# Fitting an antibody Fv to a DUF3343 domain

A surface that mixes charged and hydrophobic side chains asks two things of a binder. It must cover the nonpolar patches while supplying partners for the polar groups it takes away from water. The site studied here, on a DUF3343 domain-containing protein from an Oscillospiraceae bacterium, posed this problem. All structures and binding effects described were computed by a prediction model, not measured at the bench.

Target: MKYYIAVFSSITFANRIKKKLENSPGYITLMHTPMQLSEKGCSYSLRFKEDKLNSVIETAKMMNIKIVSIYTEDNNKYIKIQ

Starting Fv: VH: DVQLQESGPSLVKPSQTLSLTCSVTGDSITSGVHSWIRKFPGNRLEYMGFVFFRDIAHYNPSLKSRISITRDTSKNQYYLDLNSVTTEDTATYYCANNGGRYWGQGTLVTVSA VL: DIVLTQSPATLSVTPGNSVSLSCRASQSVGRLLHWYQQKSHESPRLLIKYLSIRASGIPSRFSGSGSGTDFTLSINSVETEDFGMYFCQQLLSSNYTFGGGTKLEIK

Here is the predicted structure of the unmutated complex.
Amino acid sequence: MKYYIAVFSSITFANRIKKKLENSPGYITLMHTPMQLSEKGCSYSLRFKEDKLNSVIETAKMMNIKIVSIYTEDNNKYIKIQ
Amino acid sequence: DVQLQESGPSLVKPSQTLSLTCSVTGDSITSGVHSWIRKFPGNRLEYMGFVFFRDIAHYNPSLKSRISITRDTSKNQYYLDLNSVTTEDTATYYCANNGGRYWGQGTLVTVSA
Amino acid sequence: DIVLTQSPATLSVTPGNSVSLSCRASQSVGRLLHWYQQKSHESPRLLIKYLSIRASGIPSRFSGSGSGTDFTLSINSVETEDFGMYFCQQLLSSNYTFGGGTKLEIK
């Protein structure tokens, strides 16, 4: 099972997108950006399954929120896709 | 297992509205980006548009005056309406989920007098 | 809109040989490019997502590469089941345009 991580510059931006898309607890997870993906170690991310990726991207566009980067996550292995 | 199935008429007269249904099983359409794509004779694919949460839609600009994509989450279906069709709208129509992982089998629609 | 130009339009190959299919974008799409295979009378099948990630169940002989505006689908040791149409699709713009396709046929 693959997950995706979308990195944001602030918790406020990440949380706004999560709340727009939230259907139930755990649908999209708000978390600290994994240290492997953060140059400063102080950023926030959304973690979600592949079927939500396009919705996250399109919601960010609609709300004029910049996604800093997006990664796949598979067994703690990360591949940058944006 | 996610499955998508297109249904609707196989023959439509010029100037009429082409209306298609995508029935989805194995996942809810309340989230995600739900798309329509068509393939013309000659093997050209055209992205038509999508609908996603709160019934927000985005359309291919070339179709914008004629297209509507809607959904009914209680039936787990989404729909294509293409107005004022011509013979140039003859194509195989596909529904697909976001990311292109799941596609319907496609339905050939012929526009002919 | 973002235009994707695929070349060549048709590529003839003897099974066992390797090929490369080109897709060029009219503006940078970053890594937001998918590749699909479509055989006669079938729906498109996702091969490569986001430039270089093989979709689930896709054989390792398929690989994607490139950057920004220039993208390549490589098929090492083409098998008879690989003949058909190949399309690229960009996912940067909300109008998720496709390329014109490349037909891979037996030589």
């Amino acid at each position: 099972m693959k997950y995706y991580i979308a990195v944001f510059s602030s918790i406020t931006f990440a949380n706004r997108i999560k709340k727009k898309l939230e259907n139930s607890p755990g649908y999209i997870t708000l978390m600290h950006t994994p240290m492997q993906l953060s140059e400063k170690g102080c950023s926030y991310s959304l973690r979600f399954k592949e079927d939500k990726l396009n919705s996250v991207i399109e919601t960010a566009k609609m709300m004029n929120i910049k996604i800093v980067s997006i990664y796949t996550e598979d067994n703690n292995k990360y591949i940058k896709i944006q | 297992d996610v499955q998508l199935q297109e249904s609707g008429p196989s023959l439509v007269k010029p100037s009429q509205t082409l209306s298609l249904t995508c029935s989805v099983t194995g996942d809810s359409i309340t989230s995600g980006v739900h798309s329509w794509i068509r393939k013309f004779p000659g093997n050209r694919l055209e992205y038509m548009g999508f609908v996603f949460f709160r019934d927000i839609a985005h359309y291919n600009p070339s179709l914008k005056s004629r297209i509507s994509i809607t959904r009914d989450t209680s039936k787990n279906q989404y729909y294509l309406d293409l107005n004022s069709v011509t013979t140039e709208d003859t194509a195989t129509y596909y529904c697909a989920n976001n990311g292109g992982r799941y596609w319907g089998q496609g339905t050939l629609v012929t526009v002919s007098a | 809109d973002i235009v994707l130009t695929q070349s060549p339009a048709t590529l003839s190959v003897t099974p066992g040989n390797s090929v490369s299919l080109s897709c060029r974008a009219s503006q940078s799409v970053g890594r937001l490019l998918h590749w699909y295979q479509q055989k006669s009378h079938e729906s498109p099948r996702l091969l490569i997502k986001y430039l270089s990630i093989r979709a689930s169940g896709i054989p390792s002989r398929f690989s994607g590469s490139g950057s920004g505006t220039d993208f390549t689908l490589s098929i090492n040791s083409v098998e008879t089941e690989d003949f058909g149409m190949y399309f690229c699709q960009q996912l940067l713009s909300s109008n998720y345009t496709f390329g014109g396709g490349t037909k891979l046929e037996i030589k």

Numbering is sequential along each chain. Binder residues are marked VH or VL, and unmarked residues are the target's. The starting Fv, the first lead, lay across a helix bearing D51, N54, E58 and K61, with VL reaching a strand at I81.

## VH N98Y + VH R101Y

VH N98 hydrogen-bonded to the D51 backbone and rested on N54, while VH R101 grazed E50. The variant ranked about level with the current lead and was set aside. VH Y98 lay against D51, and VH Y101 packed and hydrogen-bonded with E50, which VL K49 stopped packing against. Gains and losses may have cancelled.

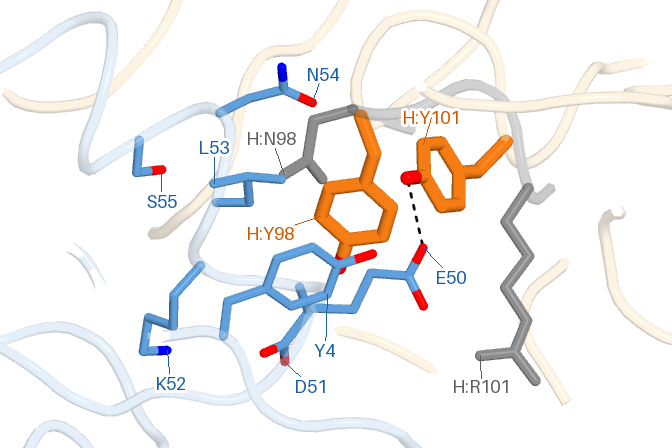
VH N98Y + VH R101Y near E50, D51 and N54, with old side chains gray, new ones orange and target residues blue. These views use one predicted model apiece and draw its polar contacts as dashes; the discussion ignores those that don't recur across predictions.

## VL R31S + VL L32F

VL R31 bonded to the K80 backbone and leaned on I81; VL L32 only brushed I81 and Q82. This pair came out ahead in the prediction and became the current lead. VL S31 bonded to the I81 backbone, and VL F32 reached I57 and Q82. The ring plausibly filled space that leucine left open, though neither swap was tested alone.

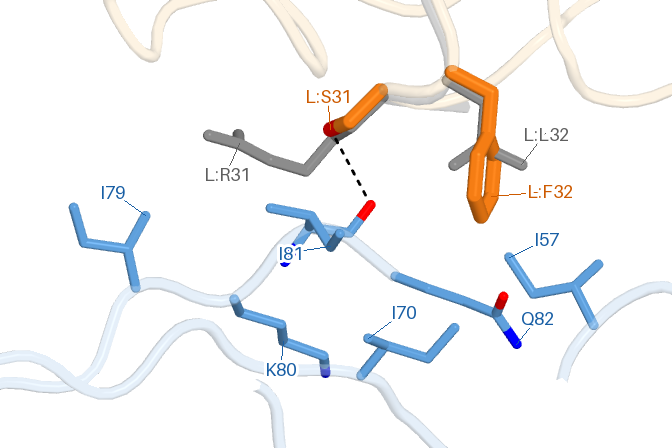
VL R31S + VL L32F beside I57, K80, I81 and Q82.

## VH G99I + VL I53E

VH G99 skimmed N54, and VL I53 rested on T72. Predicted binding was far weaker, with no reliable placement of the Fv. Isoleucine may have crowded the glycine's space, or glutamate may have been costly to bury against the strand.

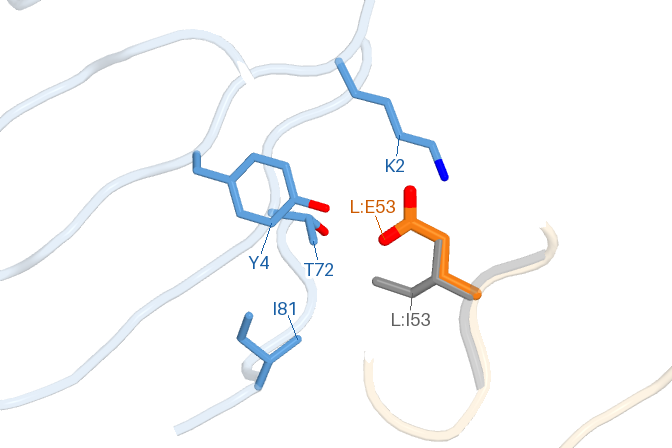
VL I53E overlaid on the earlier pose, near Y4, T72 and I81.

## VH S31D + VH V33I + VH F52L

In the current lead, VH S31 hydrogen-bonded to K52, VH V33 touched N54, and VH F52 covered E58. The variant ranked far worse and found no dependable pose. Three contacts along one helix had changed together, leaving the cause unresolved.

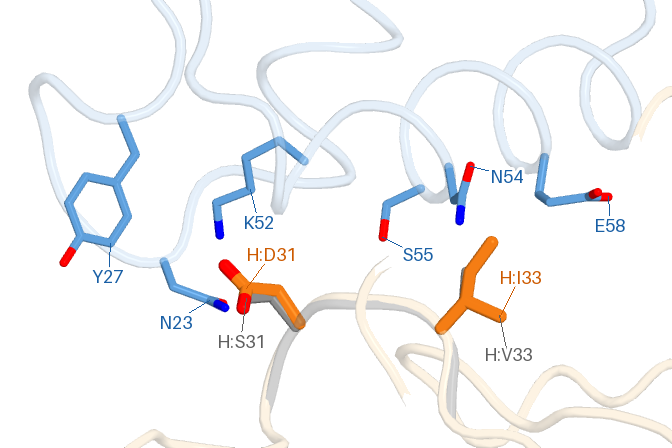
VH S31D + VH V33I overlaid on the earlier pose, near K52, N54 and S55.

## VH F50M + VL L91D

VH F50 lay against E58, while VL L91 hardly reached N54. The prediction put this variant behind. VH M50 still met E58, and the VL D91 backbone bonded to K61, but the new carboxylate sat near E58, suggesting repulsion. VH also lost contacts with S55 and M62.

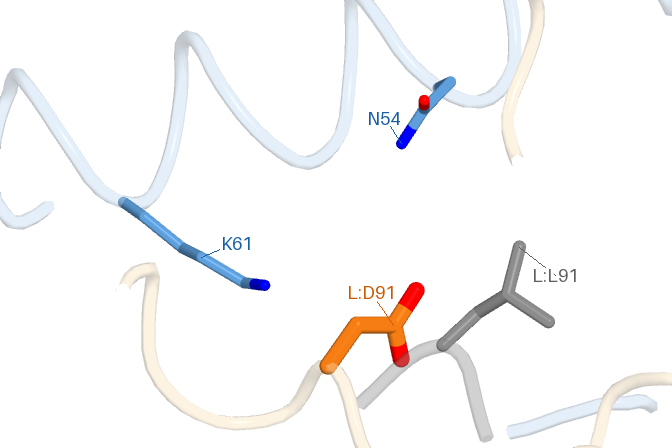
VL L91D with N54 and K61.

## VL F32T + VL R54D

VL F32 rested against I57 and Q82; VL R54 had no lasting target contact. Predicted binding was much weaker. VL T32 only grazed Q82, VL D54 engaged nothing steadily, and VL S31 lost its packing on I81. Threonine was probably too small to replace the ring, although the charge reversal may have contributed.

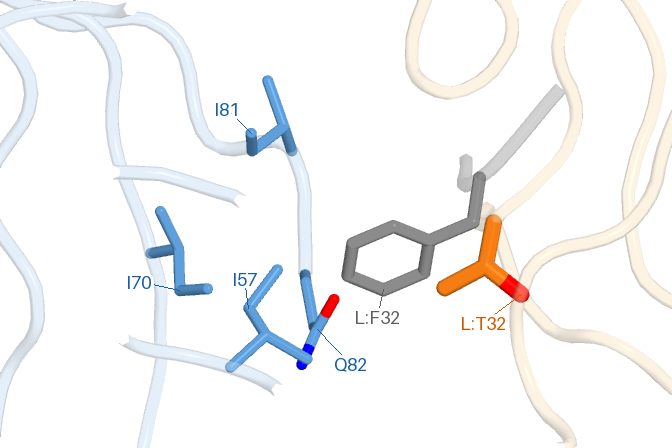
VL F32T near I57, I81 and Q82.

## VL F32L + VL Y96K

These swaps replaced the ring on I57 and Q82 and a tyrosine that hydrogen-bonded to E58. The variant ranked worse. VL L32 lost I57, and VL K96 formed a salt bridge with E58 but approached the positive K61. With opposite charges so close together on the helix, attracting one may mean repelling the other.

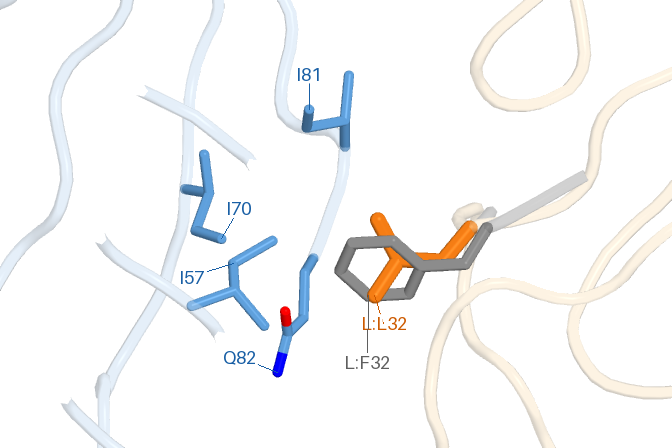
VL F32L near I57, I81 and Q82.

## VH D27F + VL F32R + VL Y96R

VH D27 sat near the like-charged D51, VL F32 covered I57 and Q82, and VL Y96 bonded to E58. The variant fell far behind in the prediction, without a credible pose. Any relief from removing the acid was perhaps outweighed by trading two interface rings for arginines.

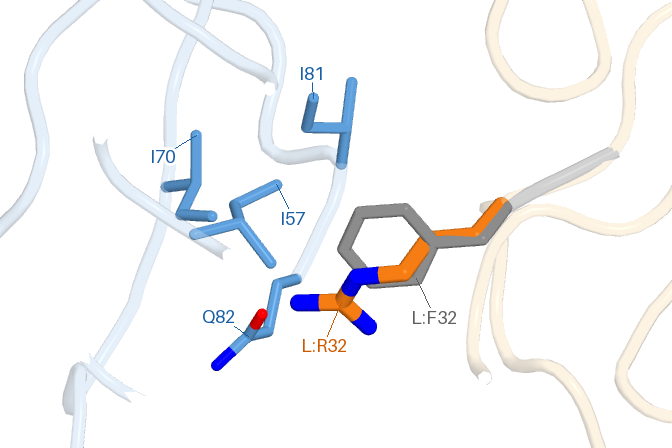
VL F32R overlaid on the earlier pose, near I57, I81 and Q82.

## VH G99N + VL Y96R

The glycine lightly touched N54, and the tyrosine hydrogen-bonded to E58. Replacing both made predicted binding far weaker. VH N99 merely brushed E50 and N54. VL R96 paired with E58, but VL S94 lost its bond to K61 and VH F53 left M62. Again, a new salt bridge apparently could not cover the losses.

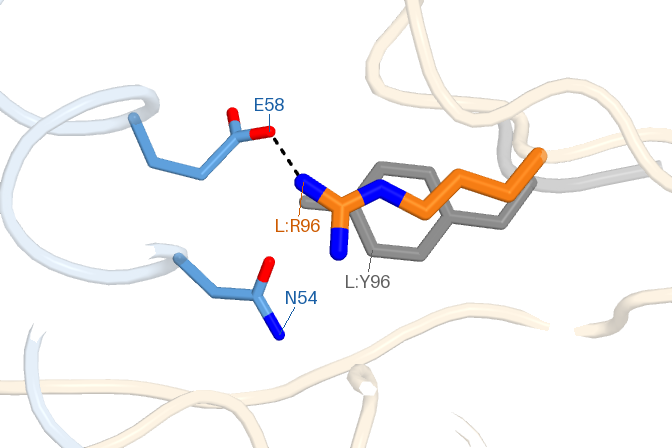
VL Y96R with N54 and E58.

## VH V33T + VL S31R + VL I53L

VH V33 touched N54, VL S31 held I81, and VL I53 lay on T72. The variant ranked better and took over as the current lead. VH T33 stayed on N54, the restored VL R31 bonded to the K80 backbone, and VL L53 shifted to I79. Threonine's valine-like shape with a hydroxyl may suit this polar spot, and leucine found a hydrophobic partner, but the credit cannot be divided.

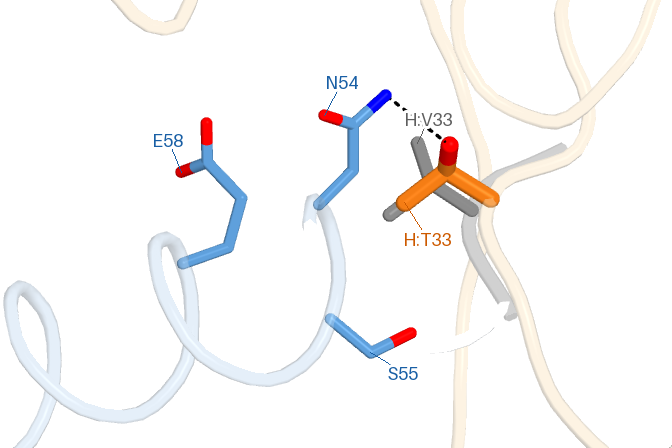
VH V33T beside N54, S55 and E58.

## VH T33D + VL Y50P

VH T33 sat on N54, and VL Y50 spanned Y4, L53 and I81. The variant ranked much worse, and its placement was uncertain. Proline probably could not cover that hydrophobic patch, while aspartate would bring negative charge toward E58.

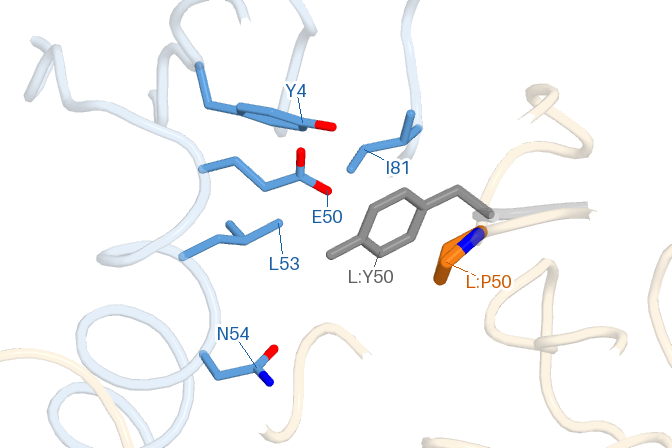
VL Y50P overlaid on the earlier pose, near Y4, L53 and I81.

## VH G32Y + VH F50P

The VH G32 backbone bonded to S55, and VH F50 pressed against E58. Predicted binding was far weaker, and no convincing complex emerged. Tyrosine may not fit so near the helix, and proline, lacking a backbone NH, could disturb the binder's own strand.

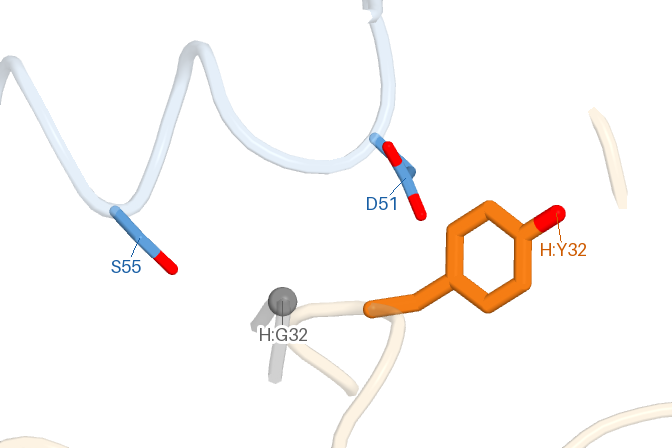
VH G32Y overlaid on the earlier pose, near D51 and S55.

## VH T33S + VH N98K

VH T33 contacted N54, and VH N98 now rested on D51. This pair came out far behind in the prediction, with no trustworthy pose. Lysine might seem a natural partner for D51, but its length, or the loss of threonine's methyl group, may have spoiled the fit.

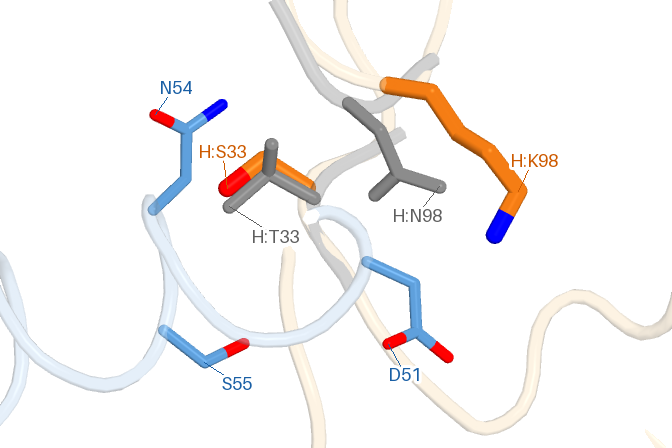
VH T33S + VH N98K near D51, N54 and S55.

## VL S93N + VL S94G

VL S93 scarcely touched K61, whereas VL S94 hydrogen-bonded to both E58 and K61. The variant ranked far worse. VL N93 remained marginal, and VL G94 made no steady contact. Losing a hydroxyl between two charges, and loosening the loop, were likely costs.

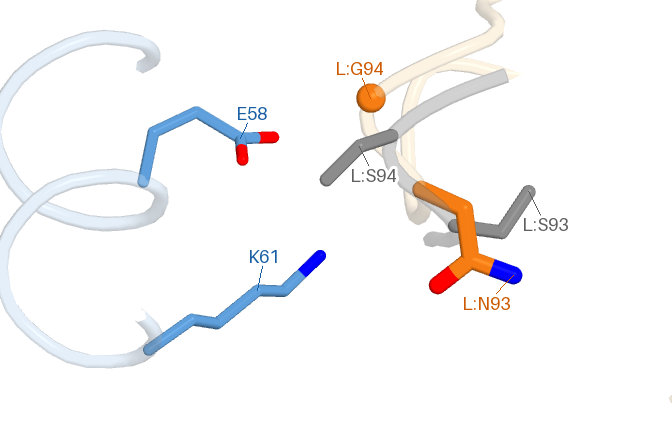
VL S93N + VL S94G with E58 and K61.

## VL F32I + VL Y50V

Between them, the two rings covered Y4, L53, I57, I81 and Q82. With both replaced, predicted binding was much weaker and the Fv had no well-defined position. Hydrophobicity alone seemed insufficient, perhaps because short, branched side chains lack the reach of a ring.

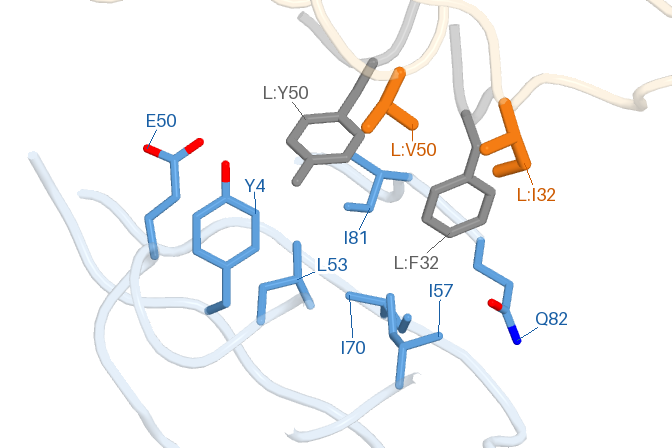
VL F32I + VL Y50V overlaid on the earlier pose, near L53, I57 and I81.

## VH T33Q + VH F52K

VH T33 met N54, and VH F52 lay over E58. The prediction placed this variant far behind and gave no reliable pose. Lysine offered E58 an opposite charge, but two long, flexible side chains may have fitted poorly against the helix.

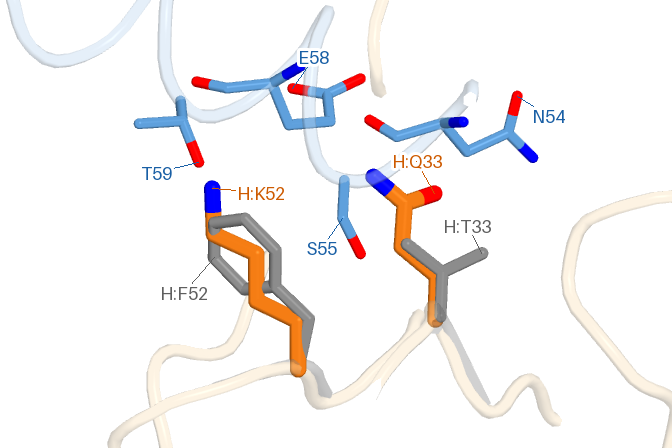
VH T33Q + VH F52K overlaid on the earlier pose, near N54, S55 and E58.

## VH F53L + VH R101Y

VH F53 covered L21, T59 and M62, while VH R101 had no persistent contact. Predicted binding was stronger, and the variant became the current lead. VH L53 kept L21 and M62, and VH Y101 packed and hydrogen-bonded with E50. VH T33 gained S55 and VH F52 gained T59, although the VH G32 bond to S55 and the VL S94 bond to K61 lapsed. The smaller leucine may have let its neighbors settle. VH R101Y had brought no net gain alongside VH N98Y, so its own share remained uncertain.

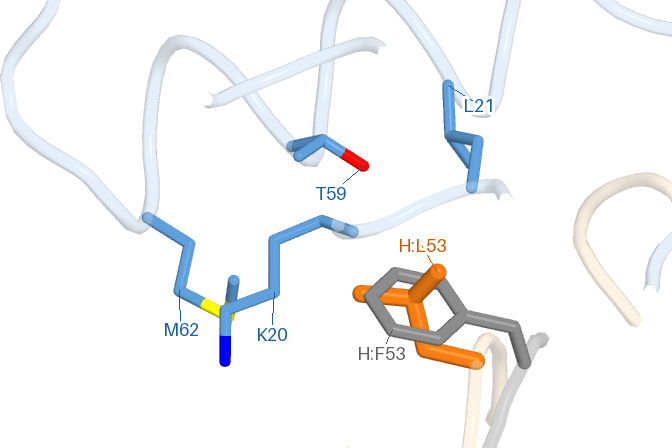
VH F53L among K20, L21, T59 and M62.

## VH Y101L + VL R31S + VL L92A

VH Y101 held E50, VL R31 bonded to and packed against I81, and the VL L92 backbone bonded to K61. The ranking was essentially unchanged, so the current lead stayed. VH L101 still touched E50, and VL S31 and VL A92 preserved the backbone bonds, which may explain the tolerance.

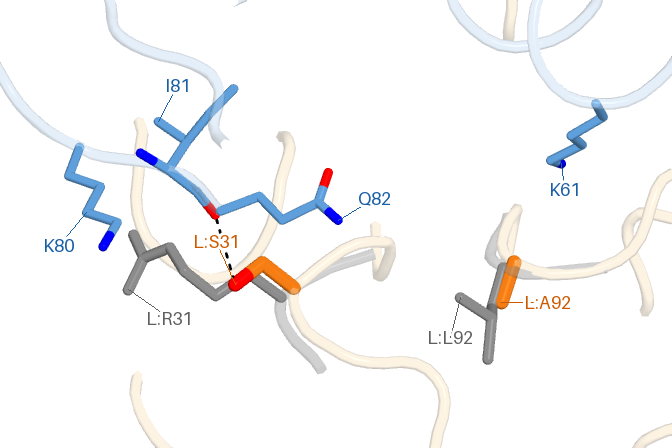
VL R31S + VL L92A with K61, K80 and I81.

## The resulting design

The best design carried VH V33T + VH F53L + VH R101Y + VL L32F + VL I53L. It ranked far better than the start, with a confidently predicted interface.

Final Fv: VH: DVQLQESGPSLVKPSQTLSLTCSVTGDSITSGTHSWIRKFPGNRLEYMGFVFLRDIAHYNPSLKSRISITRDTSKNQYYLDLNSVTTEDTATYYCANNGGYYWGQGTLVTVSA VL: DIVLTQSPATLSVTPGNSVSLSCRASQSVGRFLHWYQQKSHESPRLLIKYLSLRASGIPSRFSGSGSGTDFTLSINSVETEDFGMYFCQQLLSSNYTFGGGTKLEIK

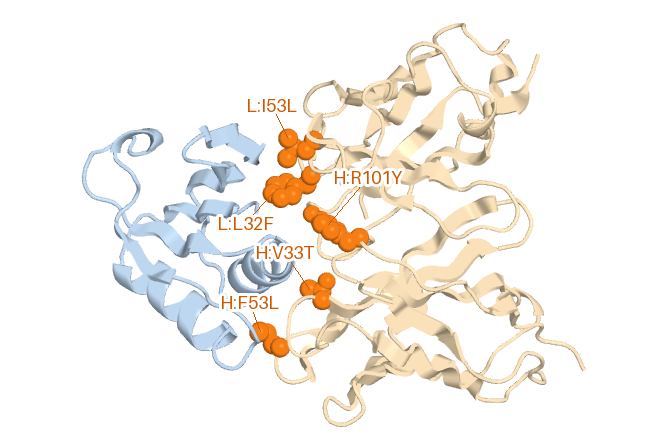
The final complex, with the target pale blue, the binder pale orange and side chains that differ from the start as orange spheres.

## What this target wants

The predictions favored neutral side chains around the charged helix: VH F50, VH F52 and VL Y96 against E58, the VL S94 hydroxyl bonding to it, and a compact VH T33 at N54 and S55. K61 was served by the backbone of VL L91 and VL L92.

On the flanks, they favored rings at VL F32 and VL Y50, near Q82, L53 and I81, with leucine at VL 53 against the strand and at VH 53 against L21 and M62. At E50, VL K49 kept its salt bridge, and tyrosine or leucine appeared acceptable at VH 101.

Variants fared poorly in the predictions when they added charges near E58 and K61, enlarged VH G32 or VH G99, introduced proline, or shrank the VL rings. Since swaps always came in combination, these preferences are inferences from the overall pattern.